The target was an ArsR family transcriptional regulator from Alphaproteobacteria.

Target sequence: MAPILKSFAALSDETRMSIVDQLIAKGELPAGDLAPGAGISAPAISRHLKVLREAGLVTQRADGTKRLYSARPEGLRMIAEWTQSRRAFWEGGLDRLETALMEDDT

Starting minibinder sequence: SAEDVIALVEILEKRIKKGASDEEVLNMFFIVKINLFVEYGNDFIKDIRKIEKEFKNGDKKKARKDLKKLVKKLKKKMAQ

All structures here were predicted, and every verdict on binding was computed from them rather than measured.

## Mutant 1: N42R

The prediction was that N42R strengthened binding. In the binder's third helix, Asn42 had only grazed target Ile24. Arginine hydrogen-bonded to the backbone of target Ile24 and Ala25 and lay against Lys26 and Gly27. Its longer side chain probably brought hydrogen-bond donors within reach of the carbonyls at this helix end. This mutant became the reference, the design on which further substitutions were made.

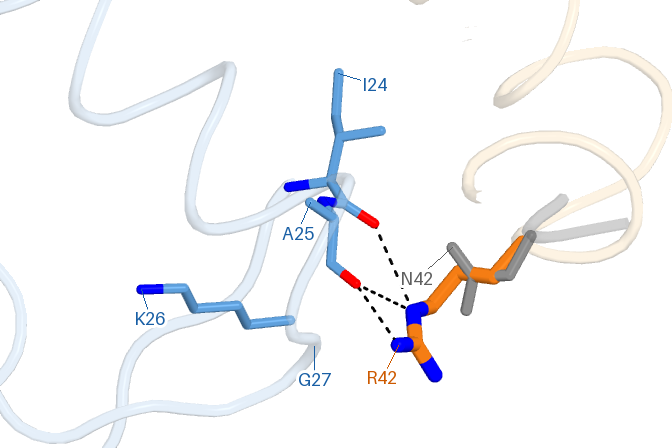
N42R beside target Ile24, Ala25, Lys26 and Gly27, with the old side chain gray, the new one orange and target residues blue. Only one of the repeated predictions is pictured each time, with dashes for its possible hydrogen bonds; the text counts only contacts that most of the models share.

## Mutant 2: I11L+F37L

I11L+F37L, when placed in the reference, shifted predicted binding sharply for the worse. Binder Ile11 had touched target Arg87, Trp90 and Glu91, whereas leucine kept only Glu91. Binder Leu37 retained target Ile24 and Pro73 but lost Ala71 and Leu76. Either loss of packing could have contributed, and the pair was dropped.

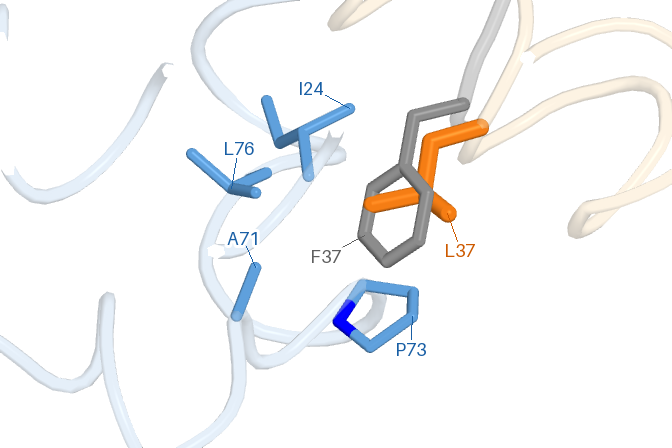
F37L with target Ile24, Ala71, Pro73 and Leu76.

## Mutant 3: V5T+M28F+R49V+K62Q

Think of V5T+M28F+R49V+K62Q as a predicted upgrade to binding. Binder Val49 stayed against target Ala25 but gave up arginine's salt bridge to Asp21, a target residue that binder Phe30 now touched. Binder Phe28 lacked methionine's contact with target Trp90, while binder positions 5 and 62 still made little or no contact. These changes did not explain the gain, but all four substitutions entered the reference.

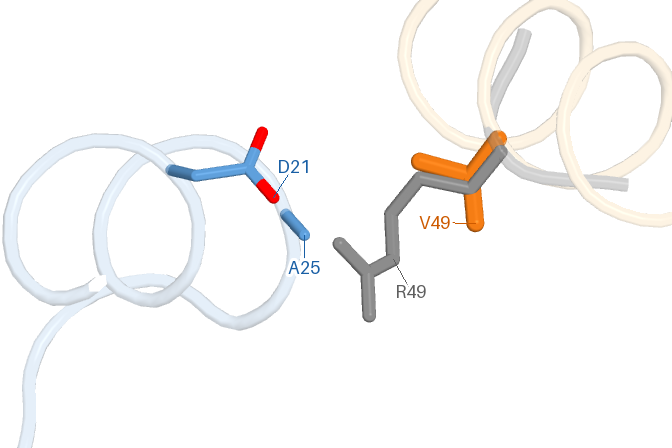
R49V with target Asp21 and Ala25.

## Mutant 4: R15P+F30I+I34M+R42E

R15P+F30I+I34M+R42E was expected to weaken binding greatly. Binder Phe30 had covered target Leu11, Met17, Val20 and Asp21; isoleucine reached only Met17. Binder Glu42 lost the backbone hydrogen bonds, binder Met34 added target Ile79, and the binder shifted on the target. Proline may also have strained the binder's first helix. No single cause could be isolated, and the reference stood.

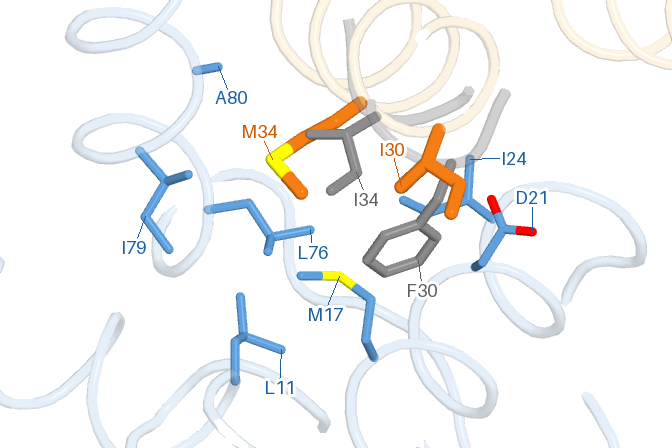
I34M and F30I with target Leu11, Met17, Asp21, Leu76 and Ile79.

## Mutant 5: D4V+R42V

Placed in the reference, D4V+R42V moved computed binding far in the unfavorable direction. Binder Asp4 had rested on target Gln84, and binder Arg42 had bonded to the target backbone. The mutant could not be positioned reliably, so there were no new contacts to interpret. Neither substitution was kept.

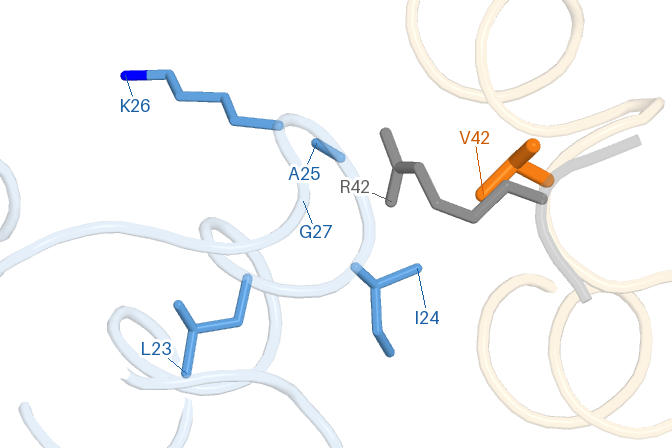
R42V with target Leu23 through Gly27.

## Mutant 6: R15K+F37L

R15K+F37L amounted to an upgrade in modelled binding. Binder Arg15 had lacked a steady partner, but lysine met target Leu94, as did binder Ile11, Lys14 and Lys18. Binder Leu37 kept only target Pro73 from phenylalanine's contacts. New packing along the first helix, plausibly using the lysines' hydrocarbon stems, may have outweighed that loss. Both substitutions joined the reference. In hindsight, I11L looked the likelier liability in mutant 2, although the backgrounds differed.

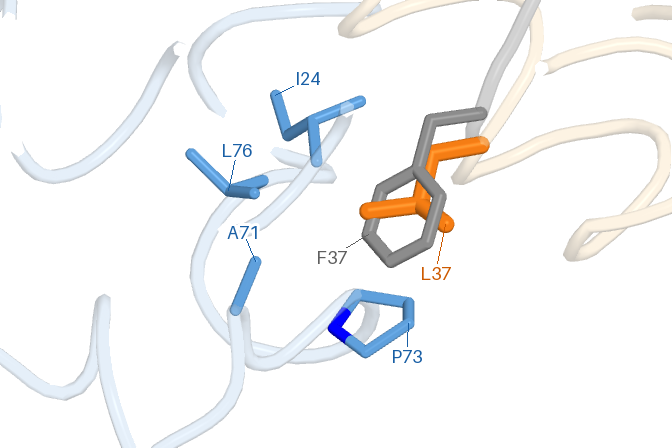
F37L with target Ile24, Ala71, Pro73 and Leu76.

## Mutant 7: I11A+V38L+R42Q+I45M

The forecast for I11A+V38L+R42Q+I45M was much weaker binding. Binder Ala11 lost target Glu91 and Leu94, and binder Lys14 and Lys15 also left Leu94. Binder Leu38 lost target Ala80, and binder Gln42 bonded only to the backbone of target Ile24. Binder Met45 kept isoleucine's partners. Several losses probably added up, and the reference was retained.

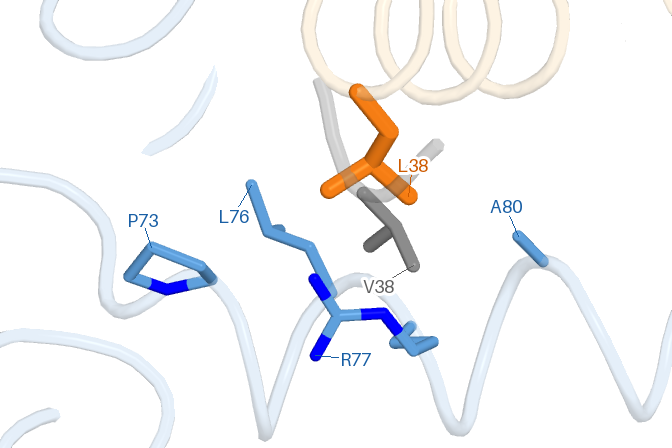
V38L with target Pro73, Leu76, Arg77 and Ala80.

## Mutant 8: N35T

N35T, introduced into the reference, shifted predicted binding steeply downward. Binder Asn35 had hydrogen-bonded to target Thr83 and Gln84 while touching Ala80; threonine preserved only the Ala80 contact. Although also polar, its shorter, branched side chain apparently could not reach the amide's partners. Asparagine stayed.

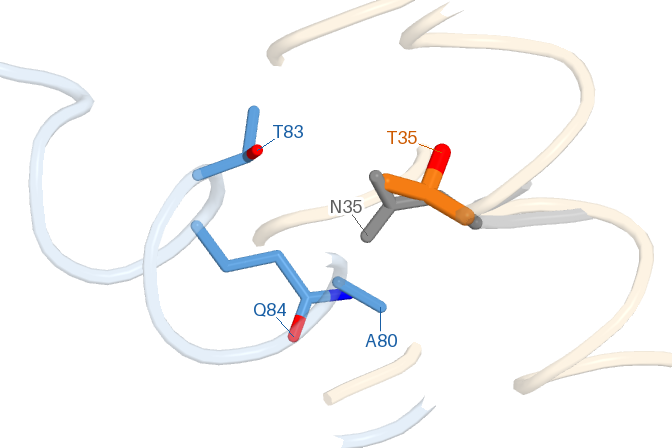
N35T with target Ala80, Thr83 and Gln84.

## Mutant 9: A20L+I31N

Think of A20L+I31N as a computed downgrade to binding. Binder Asn31 kept target Thr83 but lost Trp90, whose ring probably suited hydrophobic isoleucine better. In a binder loop, Leu20 lost alanine's faint touch on target Leu97. The first helix also shed some contacts with target Leu94 and Leu97. The pair was discarded.

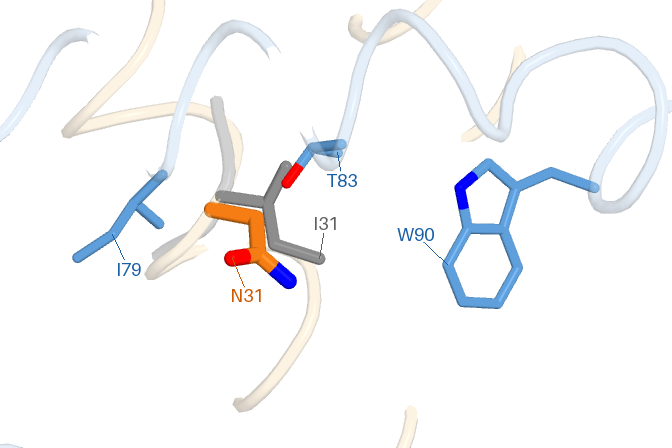
I31N with target Ile79, Thr83 and Trp90.

## Mutant 10: I11A+R42F

The prediction was that I11A+R42F weakened binding severely. Binder Ile11 had nestled against target Trp90, Glu91 and Leu94, while alanine merely brushed Leu94. Binder Phe42, with no side-chain donor, only skimmed target Ile24. The mutant seemed to loosen two separate anchors and was set aside.

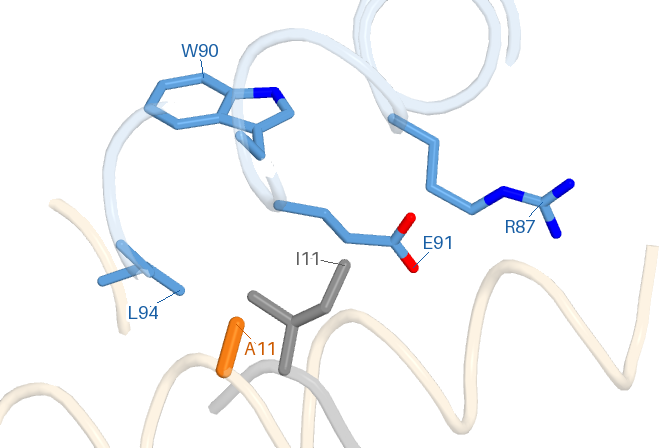
I11A with target Arg87, Trp90, Glu91 and Leu94.

## Mutant 11: K33I+I45Y

Adding K33I+I45Y to the reference made modelled binding far less favorable. Binder Lys33 had formed a salt bridge with target Asp21, and binder Ile45 had sat against target Ile24 and Ala25. Lost charge pairing or tyrosine's bulk might have been responsible, but no trustworthy arrangement of the complex emerged. The reference was unchanged.

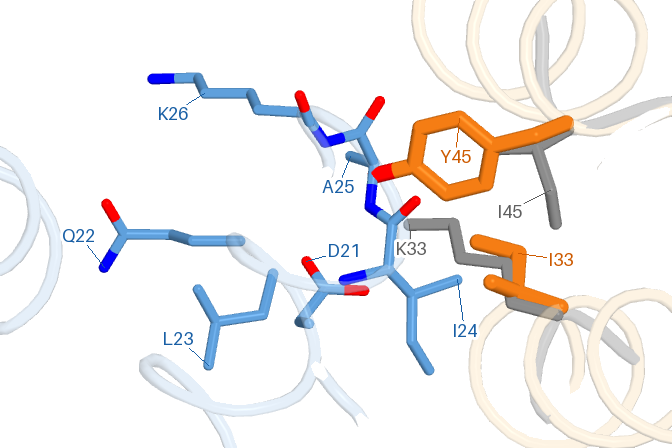
I45Y and K33I laid onto the reference's pose, with target Asp21 through Lys26.

## Mutant 12: D4L

D4L came out as a large downgrade in predicted binding. Binder Leu4 touched target Gln84 just as aspartate had, so the contacts did not explain the drop. Charge may have mattered, since Asp4 had formed a salt bridge with target Arg87 in the starting design, though not in this reference. Aspartate was kept.

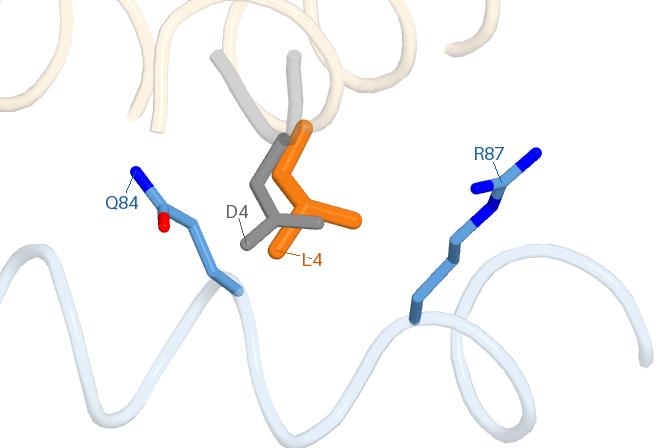
D4L with target Gln84 and Arg87.

## Mutant 13: A20M+V49N

A20M+V49N was expected to weaken binding. Binder Asn49 stayed on target Ala25 and added a hydrogen bond to its backbone. However, binder Met20 found no steady partner, and binder Lys18 lost target Leu97, as in the mutant containing A20L. A larger loop residue may have disturbed that packing, though this was not isolated. The pair was rejected despite its extra hydrogen bond.

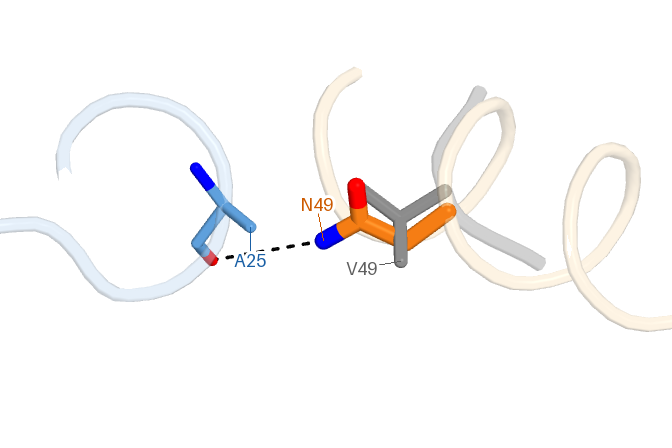
V49N with target Ala25.

## Mutant 14: S1D+F28L

S1D+F28L, when placed in the reference, shifted computed binding unfavorably. Binder Asp1 preserved the backbone hydrogen bond to target Gln84. Binder Phe28 had by now settled against target Trp90, a contact that leucine lacked, and packing elsewhere on target Pro73, Leu94 and Leu97 thinned. Losing the aromatic ring was a plausible cause. Neither substitution was carried forward.

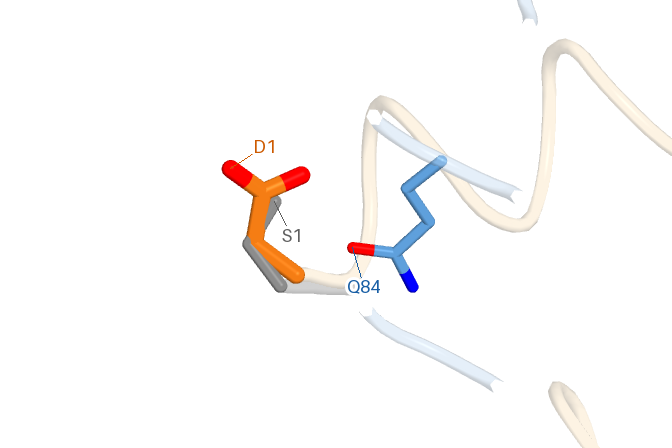
S1D with target Gln84.

## Mutant 15: R42M

Think of R42M as a predicted downgrade to binding. Binder Met42 scarcely reached target Ile24 and made none of arginine's backbone hydrogen bonds. Because methionine is also long and flexible, this single substitution suggested that length without donors was insufficient. Arginine remained.

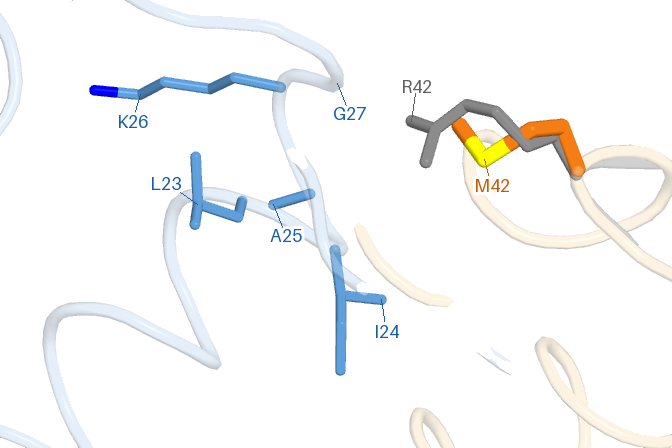
R42M with target Leu23 through Gly27.

## Mutant 16: D4E+K46P

The prediction was that D4E+K46P left binding about unchanged. Binder Glu4 kept both the negative charge and the contact with target Gln84, consistent with a preference for an acidic residue there. Binder position 46 had no steady target contact before or after, which perhaps helped its helix tolerate proline. The reference stayed as it was.

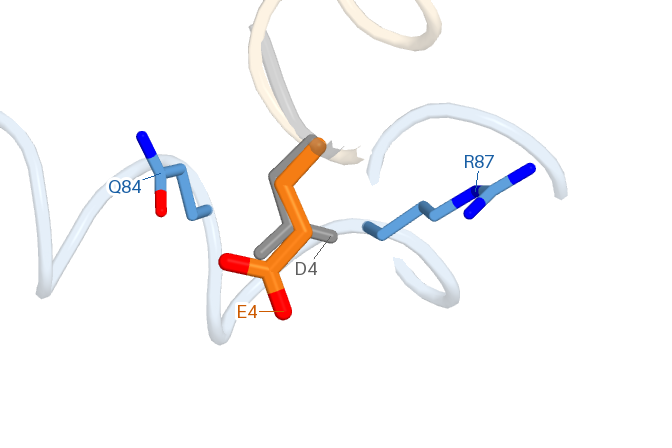
D4E with target Gln84 and Arg87.

## The final design and its lessons

Mutant 6 was the best overall, with far better predicted binding than the start and a confidently modelled interface. It carried V5T+R15K+M28F+F37L+N42R+R49V+K62Q.

Final sequence: SAEDTIALVEILEKKIKKGASDEEVLNFFFIVKINLLVEYGRDFIKDIVKIEKEFKNGDKKQARKDLKKLVKKLKKKMAQ

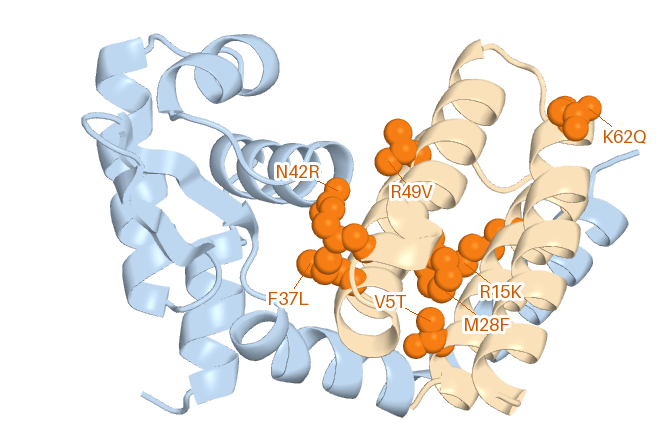
The whole final complex, with the target pale blue, the binder pale orange and side chains that differ from the start as orange spheres.

Single substitutions gave the clearest lessons. The predictions favored a long hydrogen-bond donor, binder Arg42, at the backbone of target Ile24 and Ala25, and an amide, binder Asn35, at target Thr83 and Gln84. They also favored an acidic residue at binder position 4.

Evidence from combined substitutions was less direct. It favored hydrophobic binder Ile11, Phe28 and Ile31 around target Trp90, aromatic binder Phe30 on the patch around target Met17, and positive binder Lys33 opposite target Asp21. In the final model, the binder's Lys14, Lys15 and Lys18 lined target Leu94, while its aliphatic Ile34, Leu37 and Val38 covered the helix from target Pro73 to Ala80.

The predictions disfavored replacing binder Arg42, shortening binder Asn35 or making position 4 hydrophobic. More tentatively, they argued against shrinking the binder's side chains at 11 and 30, making 31 polar or enlarging the loop residue at 20.